# Side-chain swaps in a minibinder for 3-methyl-2-oxobutanoate hydroxymethyltransferase

The target is 3-methyl-2-oxobutanoate hydroxymethyltransferase from Bacteroidota.

Target sequence: MKYLPIVLAFFLITSSKAQSKTESNSNLEVKQVIERFFEGFHKQDTTILKSVIYKQLQLQTINKDNNGIVQLSTTKYSNFLKSIISIPEFQEFNEKILNYTIKIDGNMANVWTDYEFWFNGQLSHCGVNSFQLIKTSDGWKIFYIVDTRRQNGCND

Starting binder sequence: MDDREKLIEGVRRLKELSDTSAEAFLEFMADYPDDHAEILANAPEEEKERWARAKDAAGGAFFMMVAFGSGADGEVKRRIRRYLDEAERLLQ

Backbone model:
Amino acid sequence: MKYLPIVLAFFLITSSKAQSKTESNSNLEVKQVIERFFEGFHKQDTTILKSVIYKQLQLQTINKDNNGIVQLSTTKYSNFLKSIISIPEFQEFNEKILNYTIKIDGNMANVWTDYEFWFNGQLSHCGVNSFQLIKTSDGWKIFYIVDTRRQNGCND
Amino acid sequence: MDDREKLIEGVRRLKELSDTSAEAFLEFMADYPDDHAEILANAPEEEKERWARAKDAAGGAFFMMVAFGSGADGEVKRRIRRYLDEAERLLQ
């Protein structure tokens, strides 16, 4: 009886450490996918972008229109890709990711990022990106992004 | 309609749509003849640089429309319009 409780506690401790290490590795993998996505975006490289996307990406934005009414807009995946490769050299752009909050449940992940979008050296807008990911045999892939956008209440 | 006229009419259509609907603008860009590379390759030698710059200006307007969409404020809309005005000027 004394050895069975000790052995059981040892297995529980080992399992907890193994699960914690596995979750830490999964968090890093998910973060690296988001970093790879922005690498593709900033380099205007659709091969990199497609490598981290699951089939087709659903892209939406929550924003206020000119009347202050909240709208949900959808950008076609093909238009997103086409617009990125169309950015001329004289347009400087940078999406700065300020932080990452990662939640993982099995084969699903969400990544919540605060961001600033800088365009030609000026802060254009800020907001949050919400990424949804699926774990595949080839790794984590993004299948949905929704963002918010605002010009007021940024870090200025 | 010759190649220059096709490019000018396309830019003028984009200017109309930029004032009325971001979604319609993006739909037009998706369906706009994707032959700028062929048109530019066949451009008169004296026009190639100007037409390439016009394509870049229109590309800048396209990216801004995707990036800001229906949420574009007046300053963003004026920037989009300036790129399209420059594109048209370069084609004339």
């Amino acid at each position: 009886m004394k050895y069975l409780p000790i052995v059981l506690a040892f297995f529980l401790i080992t399992s907890s450490k193994a699960q914690s290490k596995t979750e830490s590795n999964s968090n890093l993998e998910v973060k690296q996918v988001i970093e790879r996505f922005f690498e593709g975006f900033h380099k205007q490289d659709t091969t990199i972008l497609k490598s981290v996307i699951y089939k087709q990406l659903q892209l939406q934005t929550i924003n206020k229109d000119n009347n202050g009414i909240v709208q949900l807009s959808t950008t076609k995946y093909s238009n997103f890709l086409k617009s990125i490769i169309s950015i001329p050299e004289f347009q400087e752009f940078n999406e700065k990711i300020l932080n990452y909050t990662i939640k993982i449940d099995g084969n699903m992940a969400n990544v919540w990022t605060d961001y600033e979008f800088w365009f030609n050296g000026q802060l254009s807008h800020c907001g949050v990106n919400s990424f949804q990911l699926i774990k595949t045999s080839d790794g984590w892939k993004i299948f949905y992004i929704v963002d918010t956008r605002r010009q007021n209440g940024c870090n200025d | 309609m010759d190649d220059r006229e096709k490019l000018i009419e396309g830019v003028r259509r984009l200017k109309e749509l930029s004032d009325t609907s971001a979604e319609a603008f993006l739909e037009f860009m998706a369906d706009y003849p994707d032959d700028h590379a062929e048109i530019l390759a066949n451009a008169p030698e004296e026009e190639k640089e100007r037409w390439a710059r016009a394509k870049d200006a229109a590309g800048g307007a396209f990216f801004m429309m995707v990036a800001f969409g229906s949420g574009a404020d007046g300053e963003v809309k004026r920037r989009i319009r300036r790129y399209l005005d420059e594109a048209e000027r370069l084609l004339q």

All structures here are computer models, and every effect on binding is predicted from them, not measured.

## Binder helices 2 and 3

The first variant applies E27Y+A30Q to the starting binder, which serves as the template, the best design so far. Both positions lie in helix 2, where E27 grazes target K76 and A30 grazes target N79 and K82. The predicted effect on binding is an impairment. The variant cannot be placed reliably on the target, so its contacts offer no explanation, and neither swap can be blamed alone.

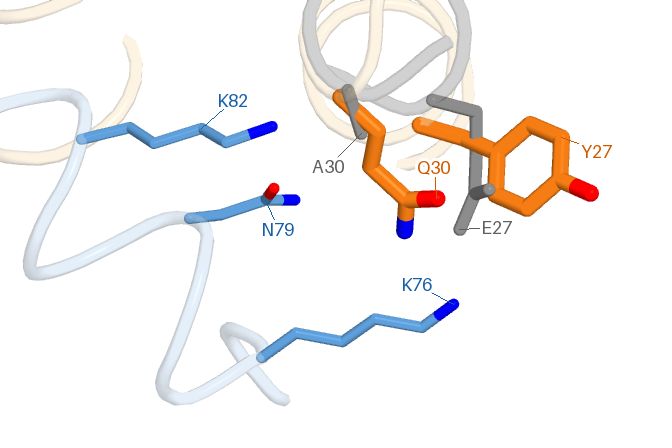
E27Y+A30Q beside target K76, N79 and K82, with old side chains in gray, new ones in orange and target residues in blue. In every panel, a dashed line is a polar contact in that particular model; the text follows the consensus of the predictions, so the two can differ.

F63V+V66I alters helix 3. Binder F63 rests against target F41, S83, I87, F117 and F119, while binder V66 lies against target S83. For binding to the target, the pair is predicted to be harmful. No dependable pose emerges. Valine may be too short to cover the largely hydrophobic patch under the ring, although the added bulk at position 66 could also contribute.

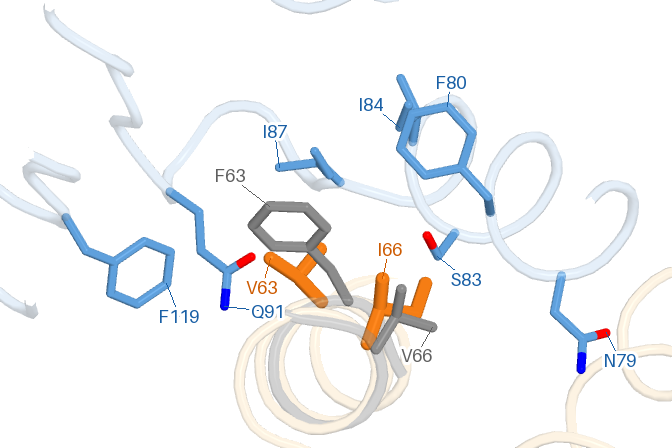
F63V+V66I laid onto the template's pose, near target S83, I84, I87 and F119.

V66E changes only the binder valine that meets target S83. In this variant, the modelled association with the target is far weaker than in the template. The binding geometry is uncertain, but a likely cause is the cost of drawing a carboxylate out of water into a site that accommodates a small nonpolar group.

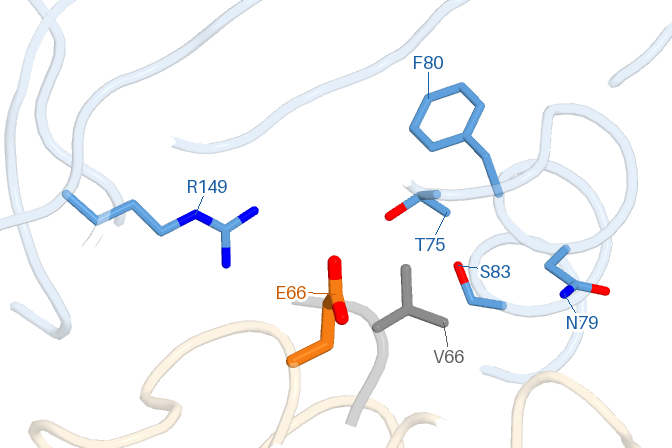
V66E with target T75, N79, F80, S83 and R149.

F63L replaces the binder ring that lies among target F41, I87, F117 and F119 with a branched aliphatic chain. A large impairment of binding is predicted. Again the model settles on no trustworthy pose. Since leucine is also hydrophobic, the result suggests that this patch needs the reach and flat face of phenylalanine, which suit its aromatic neighbors.

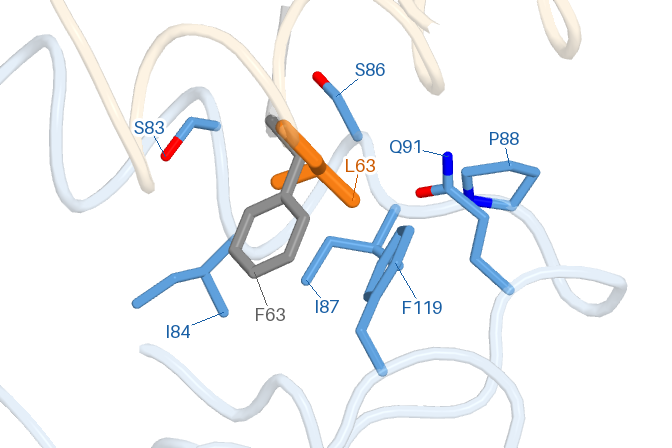
F63L laid onto the template's pose, near target S83, I84, I87, Q91 and F119.

D56E lengthens an acidic side chain in helix 3 that leans on target P88. For computed binding, the swap is inconsequential, and the template keeps D56. The glutamate meets the same proline, so the extra methylene apparently changes little.

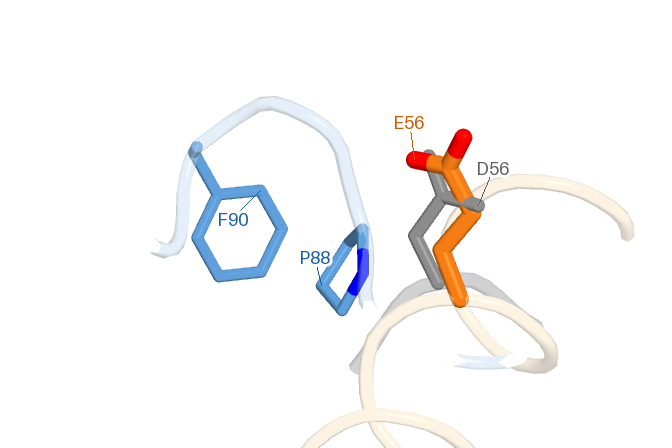
D56E beside target P88 and F90.

L26K+E27D changes adjacent residues in helix 2, where L26 only brushes target N79 and E27 has marginal contact with target K76. This variant is predicted to bind more strongly than the template, and both swaps are carried forward. Binder K26 makes a backbone hydrogen bond with target N79, and binder D27 forms a salt bridge with target K76. Farther away, binder F68 gains packing against target F119. The shorter acid may hold its charge in a better place for the target lysine, but the contributions of the two swaps cannot be separated.

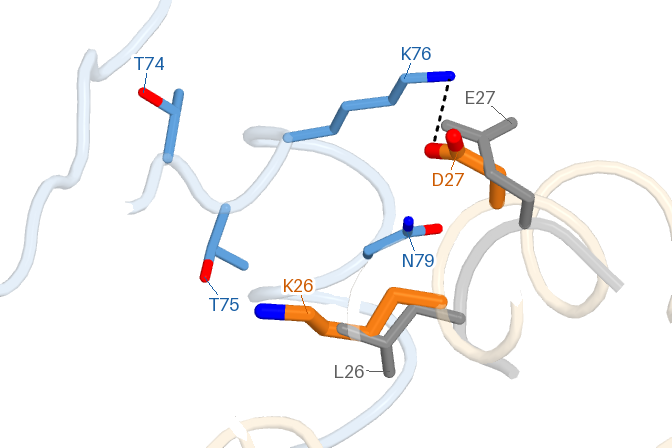
L26K+E27D with target T74, T75, K76 and N79.

F63N+M64E puts polar side chains in helix 3, where F63 covers the hydrophobic patch and M64 touches target F119. In the prediction, the pair harms binding. The binder shifts: its N63 meets target F119 and hydrogen-bonds to target Q91, while its E64 stays against target F119 and hydrogen-bonds to target N120. Binder A67 and F68 find new partners, but the salt bridge to target K76, a backbone hydrogen bond to target K82 and the packing on target P88 disappear. The new polar contacts probably cannot repay these losses and the uncovering of much of the patch.

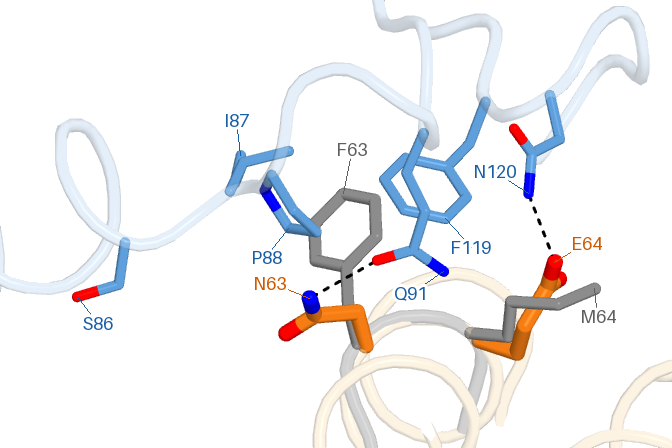
F63N+M64E, with the template laid onto the new pose, near target I87, P88, Q91, F119 and N120.

## Around target Q91 and N79

Y83F removes the hydroxyl from a helix 4 tyrosine that lies against target F90 and Q91 and hydrogen-bonds to the latter. The expected result is impaired binding. Binder F83 retains only the packing against target Q91. Binder G60 also loses its backbone hydrogen bond to that glutamine, and binder F68 parts from target F119. In this template, the hydroxyl may help hold the glutamine where helix 3 can engage it.

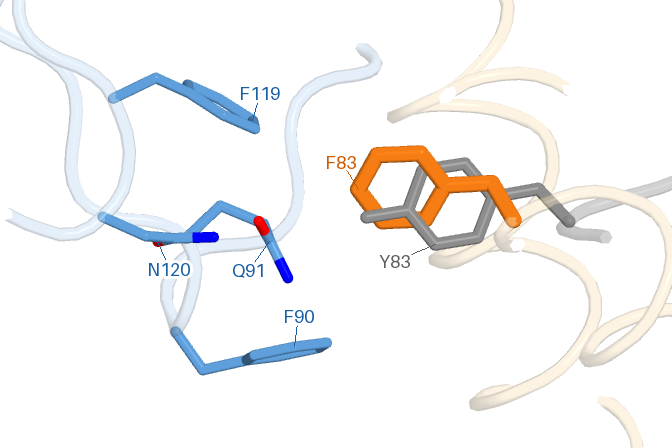
Y83F with target F90, Q91, F119 and N120.

K26H exchanges the helix 2 lysine, which has a backbone hydrogen bond with target N79, for histidine. For binding to the target, the swap is computed to be harmful. Binder H26 rests against target N79 without the hydrogen bond, and the contact between binder F68 and target F119 is lost. A flexible lysine may permit a local fit that the shorter, stiffer histidine does not.

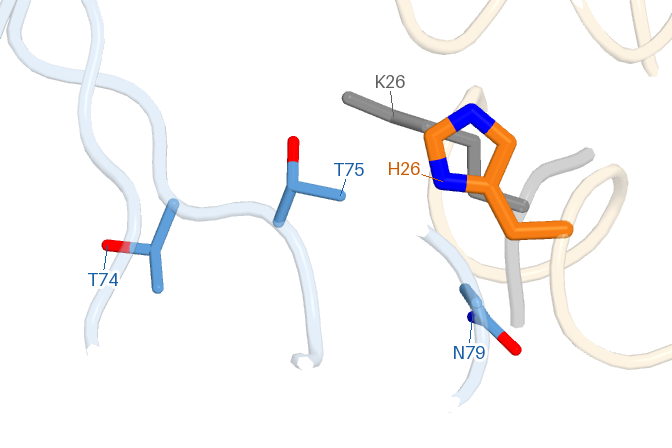
K26H beside target T74, T75 and N79.

G60T adds a side chain in helix 3, where glycine engages target Q91 through a backbone hydrogen bond. Predicted binding is far stronger than in the template, and this variant takes its place. Binder T60 both hydrogen-bonds to target Q91 and packs against it. Elsewhere, binder D27 gains a hydrogen bond to target N79, binder F63 trades target S83 for F93, and binder V66 reaches target T75, while binder Y83 loses its packing on target F90 and Q91.

Threonine offers both a hydroxyl and a methyl group, so it plausibly fills empty space while satisfying the glutamine's amide. Replacing a flexible glycine may also steady the helix.

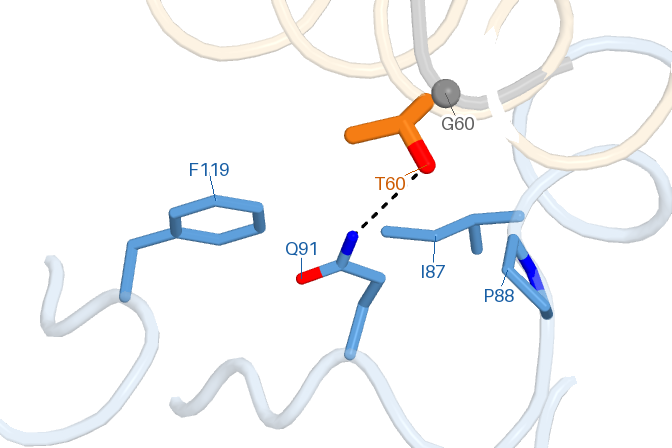
G60T with target I87, P88, Q91 and F119.

## The binder loop after helix 3

D73T alters a loop aspartate that lies against target Q151 and hydrogen-bonds to it. The prediction is essentially no change in binding, so D73 stays. Binder T73 only skims the glutamine. The lost hydrogen bond is perhaps worth little because water can satisfy the same groups.

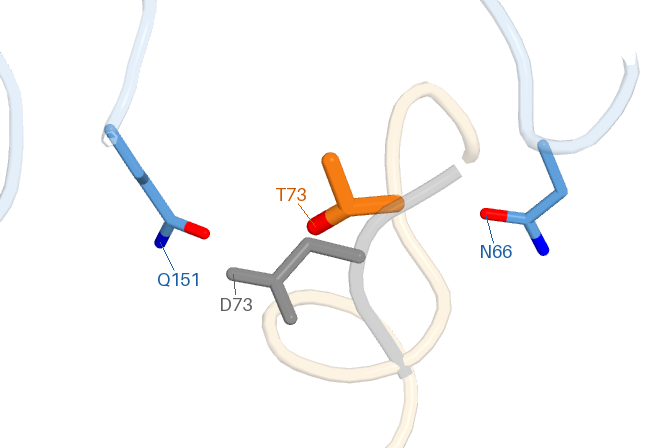
D73T beside target N66 and Q151.

A72D places a charge at the neighboring loop position, where alanine lightly touches target K64, D65 and N66. For modelled binding, the swap makes little difference, and it is not kept. Binder D72 forms a backbone-to-backbone hydrogen bond with target K64 and settles against target D65 and N66. These added contacts do not explain the neutral result, though repulsion from target D65 could offset them.

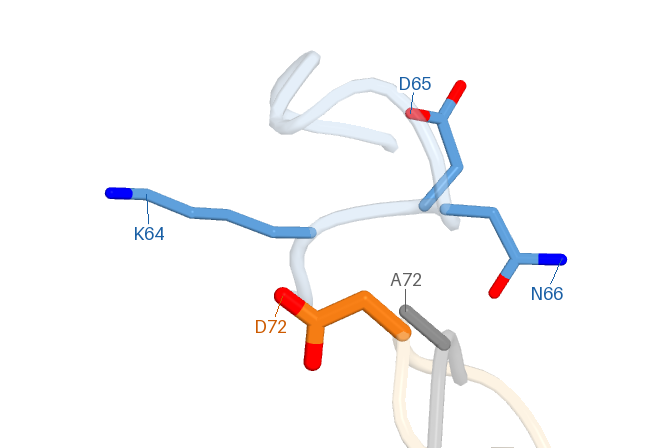
A72D with target K64, D65 and N66.

## The hydrophobic patch and its surroundings

A67F enlarges a helix 3 alanine that touches target F117 and makes backbone hydrogen bonds with target H125 and R149. The variant is expected to bind more tightly than the template and replaces it. Binder F67 keeps those contacts and extends to target F41, F80 and I84, although binder F63 loses touch with target F119. Burial of more nonpolar surface is the likely source of the gain.

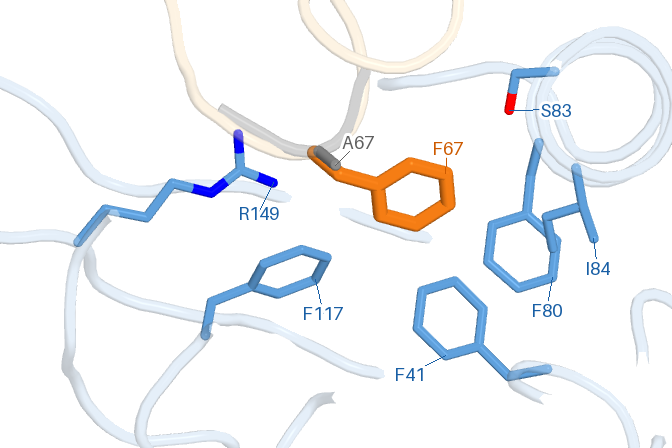
A67F among target F41, F80, I84, F117 and R149.

Y83H revisits the helix 4 tyrosine, which in the current template only grazes target Q91 and F119. The computed effect on binding is about neutral, and Y83 remains. Binder H83 has just a glancing contact with target Q91. The contrast with Y83F may arise because histidine retains polar groups, or because position 83 matters less once binder T60 engages the glutamine.

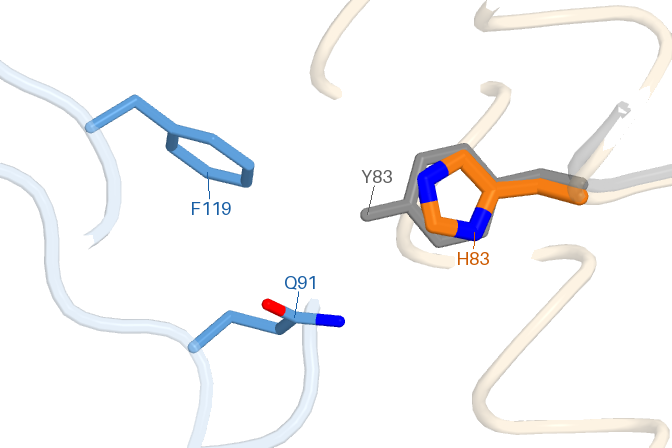
Y83H beside target Q91 and F119.

P33I+F67A replaces a helix 2 proline that scarcely reaches target S86 and removes the binder ring lying against target F41, F80, I84 and F117. For binding to the target, the combination is predicted to be beneficial, and it becomes the template. Binder I33 still scarcely reaches target S86. Binder A67 keeps the contact with target F117 and the backbone hydrogen bonds, binder F63 regains target F119, and binder D27 adds packing against target K76.

This variant differs from the template that preceded A67F only by P33I, which points to position 33 as a source of the gain. Its direct contacts do not explain why. Proline lacks the amide hydrogen that a regular helix needs, so replacing it may improve the shape or stability of helix 2. Whether alanine or phenylalanine at position 67 works better alongside I33 is untested.

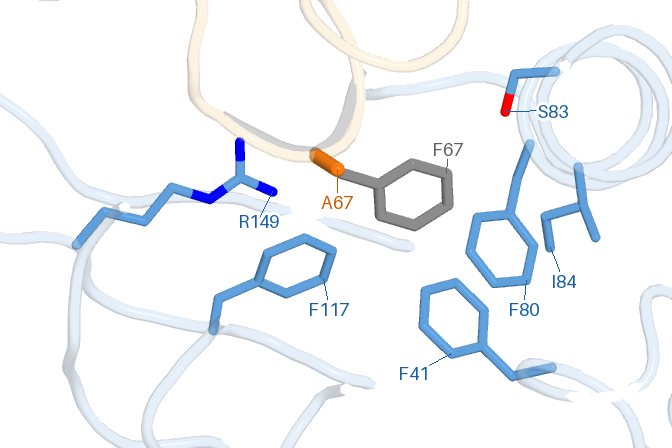
F67A among target F41, F80, I84, F117 and R149.

E23G+F62K alters helices 2 and 3. Binder E23 makes only slight contact with target T74, whereas binder F62 lies across target N79, K82 and S83. In this variant, predicted binding is far weaker than in the template, and no reliable pose is found. Lysine gives up a broad packing surface and may repel target K82, while glycine may loosen helix 2. Either swap, or both, could be responsible.

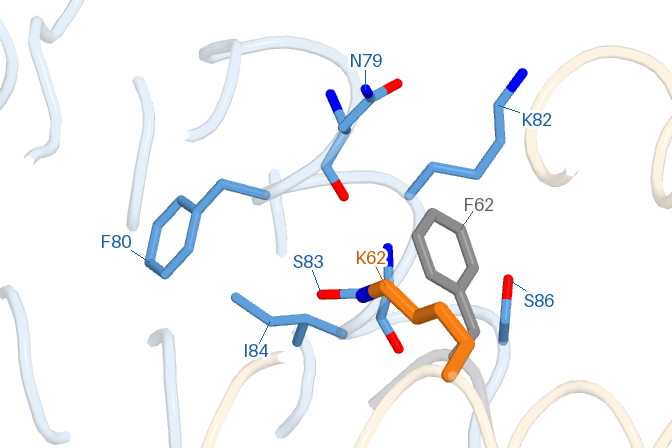
F62K laid onto the template's pose, near target N79, K82, S83 and S86.

## The interface as a whole

The best design overall carries L26K+E27D+P33I+G60T and is predicted, with a confidently modelled interface, to bind far better than the starting binder.

Final binder sequence: MDDREKLIEGVRRLKELSDTSAEAFKDFMADYIDDHAEILANAPEEEKERWARAKDAAGTAFFMMVAFGSGADGEVKRRIRRYLDEAERLLQ

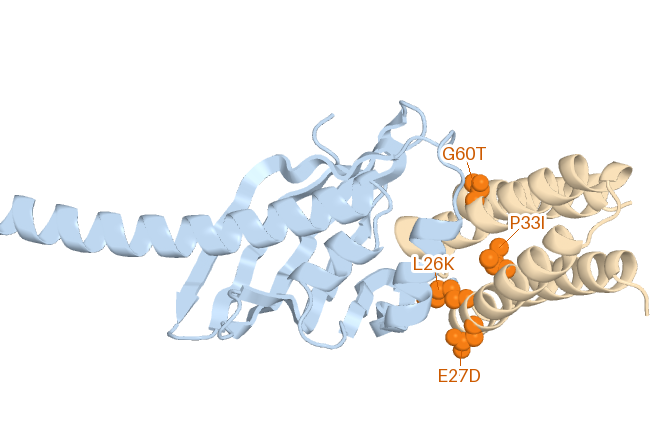
The final complex, with the target in pale blue, the binder in pale orange and the side chains that differ from the start as orange spheres.

The predictions favor an interface built on the aromatic residues of binder helix 3. Binder F63 sits among target F41, I84, I87, F93, F117 and F119, with binder F62 along the target helix at N79, K82 and S83, and binder F68 on the target strands at F117, F119, S124 and H125. Binder position 66 suits a small nonpolar valine, while position 67 accepts alanine or phenylalanine, both preserving backbone hydrogen bonds to target H125 and R149.

Around this core, the models favor threonine at binder position 60 to meet target Q91, lysine and aspartate at binder positions 26 and 27 to meet target T75, K76 and N79, and isoleucine over proline at binder position 33. A ring with a polar group is the safer choice at binder position 83, and binder positions 56, 72 and 73 tolerate the swaps tried. The predictions argue against smaller or polar side chains at binder position 63, an acid at 66, histidine at 26, and the pairs E27Y+A30Q and E23G+F62K.